Scientist: The target is a DUF2293 domain-containing protein from Brucellaceae: MAVSAKRRKDIAQALTLLAPRMPFYDAEQIREAASAPHMRALTAQNAVRLAALAYIRHIYTDYDKLRDEGLDKDSALYWINDQVIEILNQWSATKLMSDSDHSIIP

The starting binder is an antibody Fv: VH: EVQLVESGGGLVQPGGSLKLSCAASGFTRSYYYIHWVRQASGKGLEWVGRIKMRGDSPATAYAASMRGRLTISRDDSKNTAFLQMNSLKSDDTAMYYCVIEIVDILTQWGQGTLVTVSS VL: DIVMTQSPLSLSVTPGEPASISCRSSQSLLSVYGLNFLEWYLQKPGQSPQPLIYLASIRASGVPDRFSGSGSGTDFTLKIIRVEAEDAGTYYCMQEISPSYTFGQGTRLEIK

How does it sit?

Colleague: The structures and binding effects here all come from computation rather than measurement. Numbering runs sequentially along each chain. In CDR-H3, heavy V103 nestles among target A33, M39, L50 and A51, heavy I102 holds target H38, and heavy D104 pairs with target R57. CDR-H1 lies against the helices bearing target E32 and H58, while the light chain gathers around target K73 and D74.

Scientist: What does heavy V103L do?

Colleague: Computed binding goes down sharply, and the candidate has no reliable pose. Valine's hydrophobic pocket probably cannot fit the longer leucine. The start remains the parent, our best design so far.

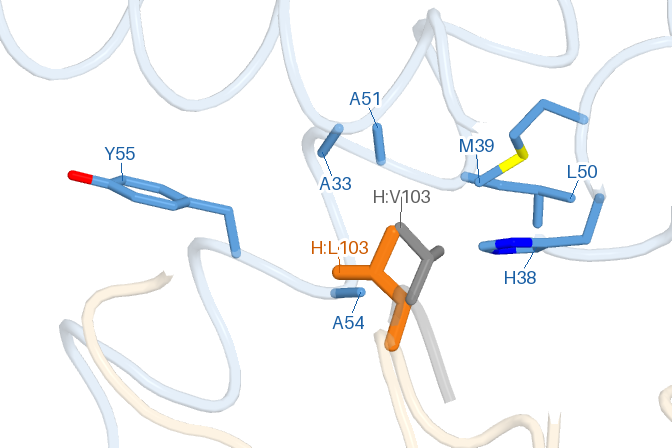
Heavy V103L, with the old side chain gray, the new one orange, and target residues including A33, M39, L50 and A51 blue. In every panel, a dashed line is a polar contact in that particular model; the text follows the consensus of the predictions, so the two can differ.

Scientist: And heavy Y33F, in CDR-H1?

Colleague: It is expected to help, and becomes the parent. The ring still rests on target H58 but loses its hydrogen bond to target D64. That bond may not repay the cost of stripping water from the hydroxyl.

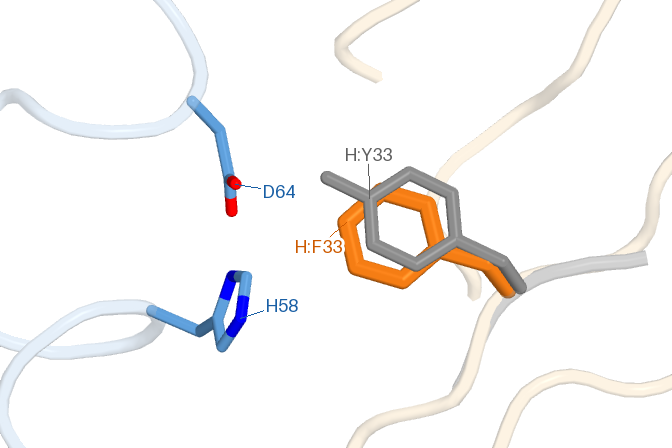
Heavy Y33F beside target H58 and D64.

Scientist: What about heavy I102T + light S31D + light P99K?

Colleague: Computed binding goes down a long way. Heavy T102 nearly lets go of target H38, light K99 in CDR-L3 keeps target G70 but loses L71, and light D31 only grazes the target. The blame cannot be divided from this candidate alone.

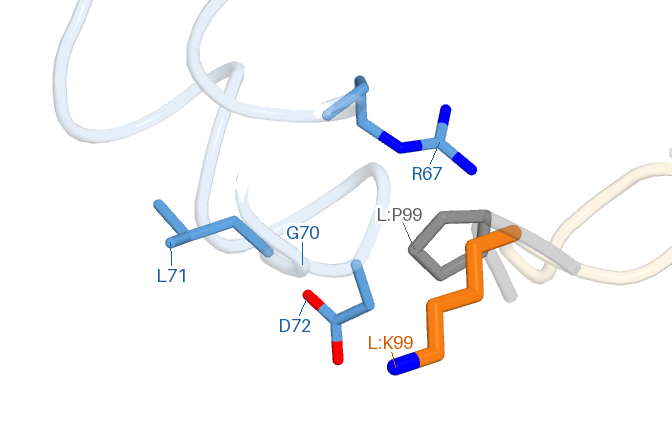
Light P99K near target G70 and L71.

Scientist: Heavy I102R + heavy D104T + light Y101W?

Colleague: Together they are expected to hurt badly, and no dependable pose emerges. Light Y101 only brushes target R67 in the parent, so likelier causes are replacing the isoleucine against target H38 and the aspartate bonded to target R57 and H58.

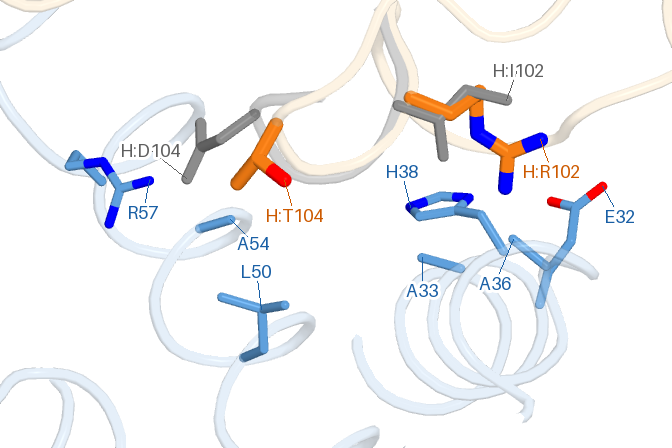
Heavy I102R + heavy D104T with target H38, A54 and R57.

Scientist: How does heavy Y31M + light E96M + light Y101F fare?

Colleague: Computed binding goes down. Heavy M31 keeps target H58 and I59 but misses Y55. Light M96 gives up a salt bridge to target K73 and a backbone hydrogen bond to R67, while light F101 stays peripheral. Either methionine could be costly.

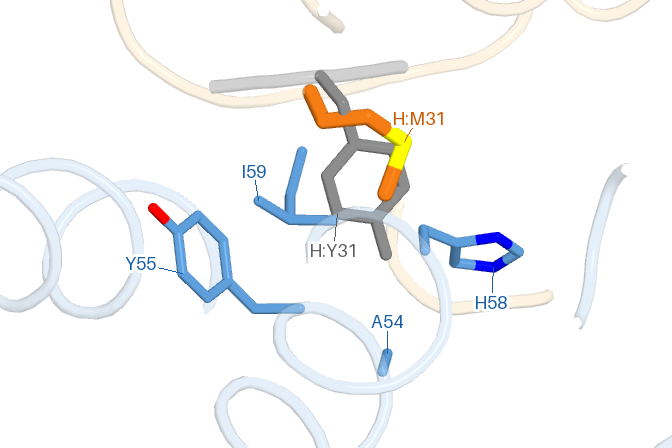
Heavy Y31M with target Y55, H58 and I59.

Scientist: And light S31D by itself?

Colleague: Computed binding goes up, making this the parent. The CDR-L1 serine only skims target D74, whereas aspartate forms a salt bridge with target K73. Light E96 loses its own bridge to that lysine, so the benefit may reflect a better-placed charge partner.

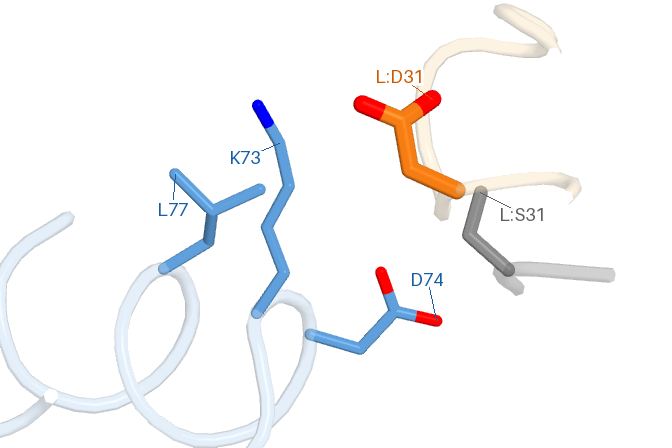
Light S31D near target K73, D74 and L77.

Scientist: What happens with light Y54K, in the framework?

Colleague: It is expected to hurt a great deal. Tyrosine leans on target H38 and hydrogen-bonds to its backbone, while lysine finds no lasting contact. The bridge from light D31 to target K73 also disappears. A flat ring seems to suit this spot better than a flexible charge.

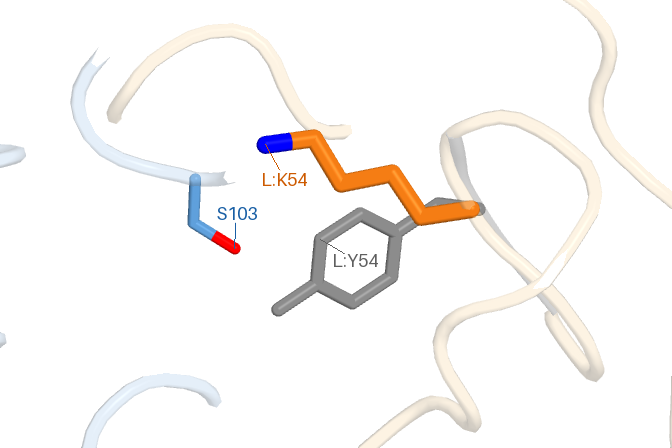
Light Y54K near target S103, with the old binder overlaid on the new pose.

Scientist: Heavy Y31R + light V32A + light R59K?

Colleague: Computed binding goes down. Heavy R31 retains target I59 but loses Y55 and H58. Light A32 keeps the backbone hydrogen bond to target D74 without valine's packing, and light K59 remains marginal. Lost packing is a plausible cause, though no substitution is isolated.

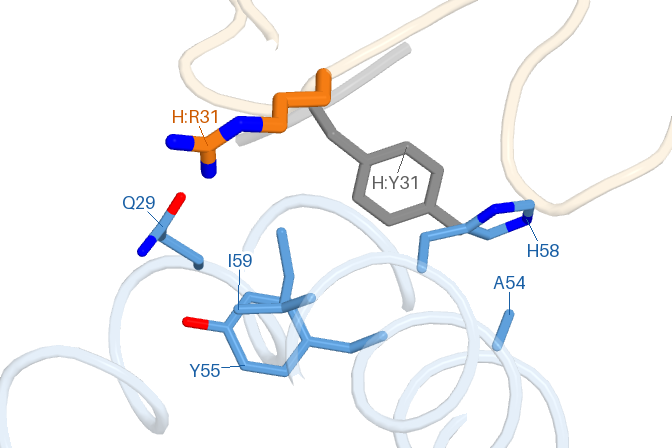
Heavy Y31R with target Y55, H58 and I59.

Scientist: What about heavy S30E?

Colleague: That is expected to hurt. Glutamate reaches beyond target Q29 to Y25, Y55 and I59, but heavy F27 leaves target E32 and A33, and heavy T28 loses its backbone bond to target E32. The extra reach apparently unsettles the loop.

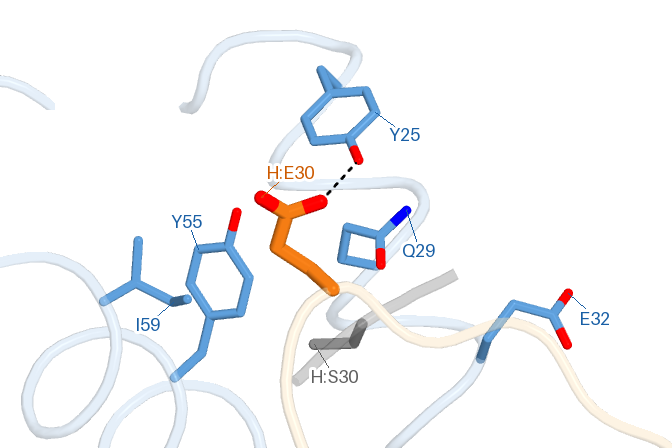
Heavy S30E among target Y25, Q29, E32, Y55 and I59.

Scientist: And heavy I102T alone?

Colleague: Computed binding goes down steeply. The smaller, polar threonine loses both the packing and the backbone hydrogen bond at target H38, and heavy F27 slips off too. This substitution could account for the drop in the earlier combination containing it.

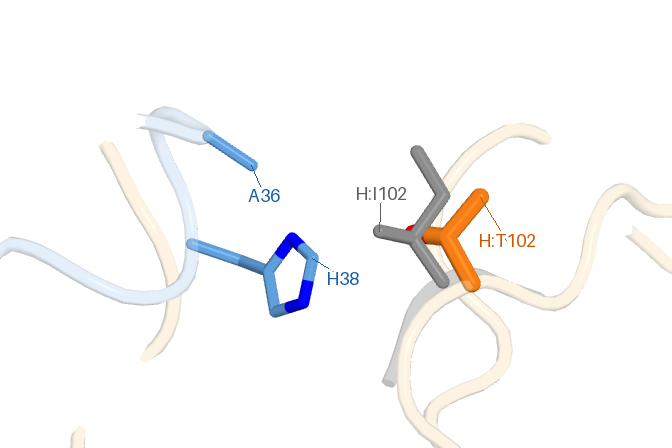
Heavy I102T beside target A36 and H38.

Scientist: How about heavy A59H + light F37Y + light E96Y?

Colleague: Computed binding goes up, and all three enter the parent. In CDR-H2, where alanine hardly reaches, heavy H59 lies against target D64, K65 and D68, hydrogen-bonding to the last. Light Y37 stays on target K73, and light Y96 gains a backbone hydrogen bond to it, although light D31 loses its salt bridge. The credit belongs to the set.

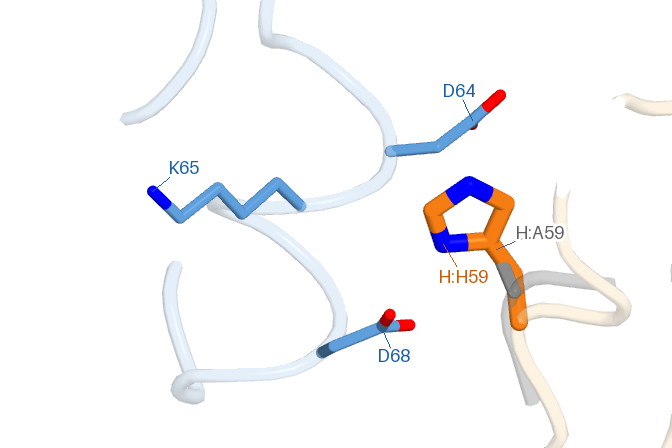
Heavy A59H with target D64, K65 and D68.

Scientist: What does light Y54F do?

Colleague: Computed binding is about level, so the parent stands. Phenylalanine loses the hydrogen bond but still rests on target H38 and adds A41. Given the lysine result, the ring appears to matter more than the hydroxyl.

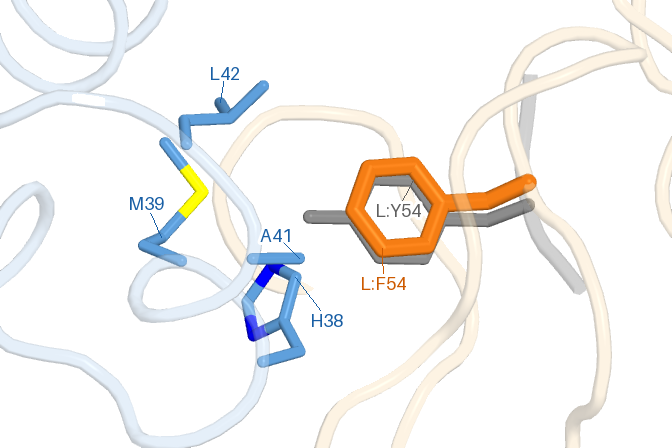
Light Y54F beside target H38 and A41.

Scientist: Heavy F27W + heavy Y31N + heavy T107L?

Colleague: This candidate is expected to hurt severely. Heavy W27 adds target A36 and heavy L107 stays against target H38, but heavy N31 largely abandons target Y55, H58 and I59. Uncovering that patch is a likely contributor, though the bulkier substitutions may also cost something.

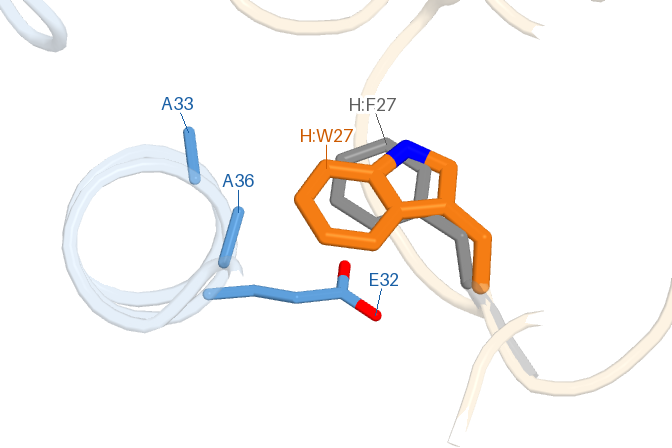
Heavy F27W with target E32, A33 and A36.

Scientist: And heavy R29K?

Colleague: Computed binding hardly moves, and the parent keeps arginine. Lysine still lies along target E28, Q29 and E32 and keeps the backbone hydrogen bond. The salt bridge to target E28 goes, suggesting it is dispensable.

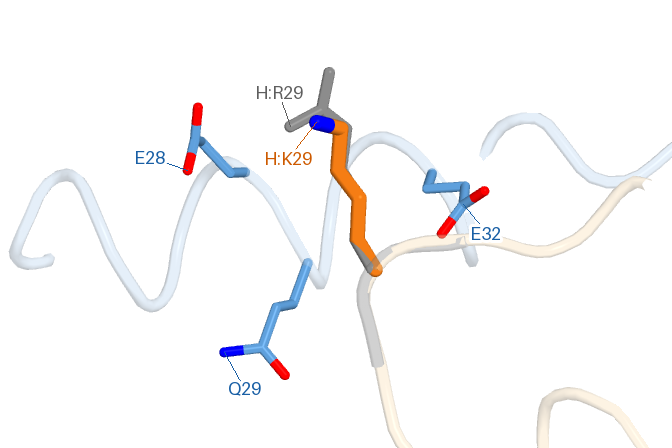
Heavy R29K alongside target E28, Q29 and E32.

Scientist: Light S61G, in CDR-L2?

Colleague: It is expected to make little difference, so serine stays. Contact with target P37 gives way to a hydrogen bond between the glycine and target H38 backbones, while heavy I102 loses its bond to that histidine. These changes may cancel.

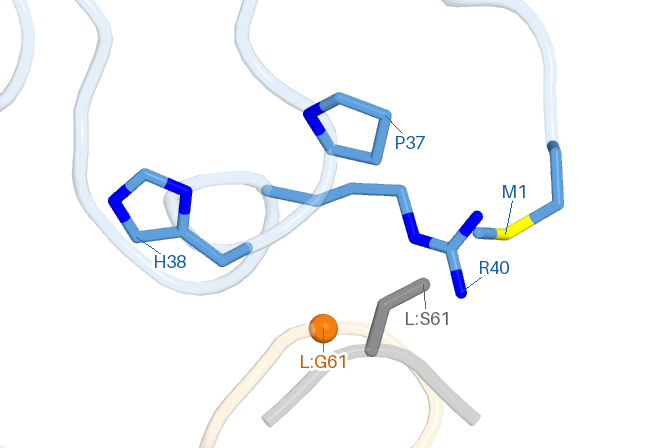
Light S61G near target P37 and H38.

Scientist: What about heavy Y31D?

Colleague: Computed binding goes down. Aspartate only grazes target I59, where tyrosine covers target Y55, H58 and I59, and neighbouring CDR-H1 contacts loosen. This isolates the position, and suggests a short, charged group cannot replace the ring on this largely nonpolar patch.

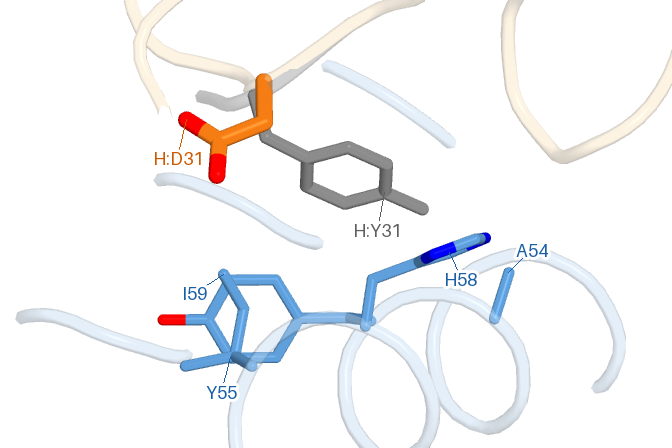
Heavy Y31D with target Y55, H58 and I59.

Scientist: Heavy F27N + heavy Y31F + light L55P?

Colleague: Computed binding goes down heavily. Heavy N27 hydrogen-bonds to target E32 but loses A33, and light P55 shifts from target I105 to P106. Despite its ring, heavy F31 has no stable contact, and heavy Y32 takes over target Y55 and H58. CDR-H1 seems to rearrange, so the missing hydroxyl cannot be singled out.

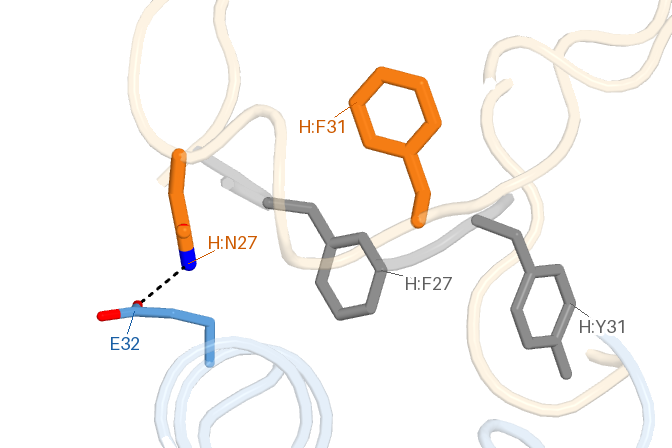
Heavy Y31F + heavy F27N near target E32, with the old binder overlaid on the new pose.

Scientist: And light V32N?

Colleague: Computed binding is essentially unchanged, and the parent is retained. The hydrogen bond to target D74 survives, presumably because it uses the binder's backbone.

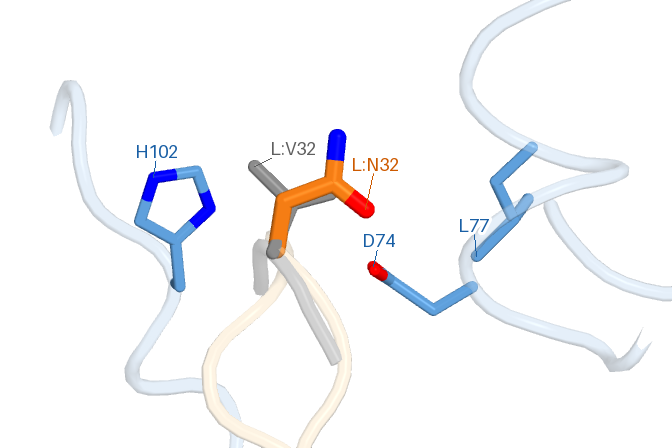
Light V32N near target D74 and L77.

Scientist: Which design comes out best?

Colleague: The one carrying heavy Y33F + heavy A59H + light S31D + light F37Y + light E96Y. Its computed binding is far above the start's, and its interface is confidently predicted.

Its sequence is: VH: EVQLVESGGGLVQPGGSLKLSCAASGFTRSYYFIHWVRQASGKGLEWVGRIKMRGDSPHTAYAASMRGRLTISRDDSKNTAFLQMNSLKSDDTAMYYCVIEIVDILTQWGQGTLVTVSS VL: DIVMTQSPLSLSVTPGEPASISCRSSQSLLDVYGLNYLEWYLQKPGQSPQPLIYLASIRASGVPDRFSGSGSGTDFTLKIIRVEAEDAGTYYCMQYISPSYTFGQGTRLEIK

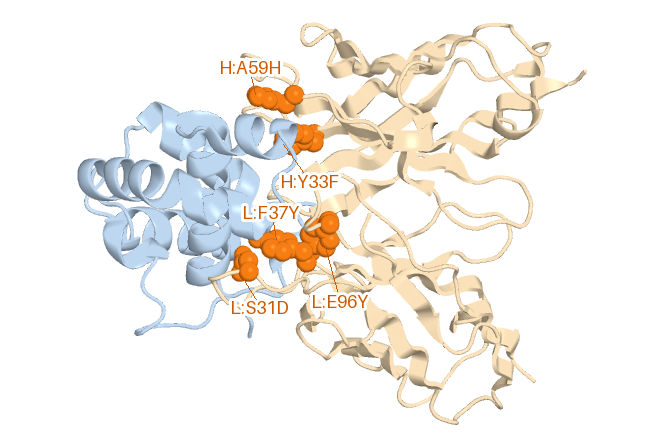
The final complex, with the target pale blue, the binder pale orange, and side chains that differ from the start as orange spheres.

Scientist: So what does this target want from a binder?

Colleague: The predictions favor a closely fitted hydrophobic CDR-H3, with heavy V103 in its pocket and heavy I102 against target H38. Heavy D104 opposite target R57 looks worth keeping, though it is never changed alone. They also favor aromatic rings: heavy Y31 across target Y55, H58 and I59, heavy F33 on target H58, and tyrosine or phenylalanine at light 54 beside target H38.

Around these, they favor light D31, although its salt bridge does not persist, and heavy H59 near target D68 together with light Y37 and Y96 at target K73. Heavy 29, light 32 and light 61 tolerate the single substitutions tried. The predictions argue against lengthening heavy 103, making heavy 102 polar, replacing the rings at heavy 31 or light 54 with charged groups, and putting glutamate at heavy 30, where added contacts come at the expense of the loop's hold on target E32.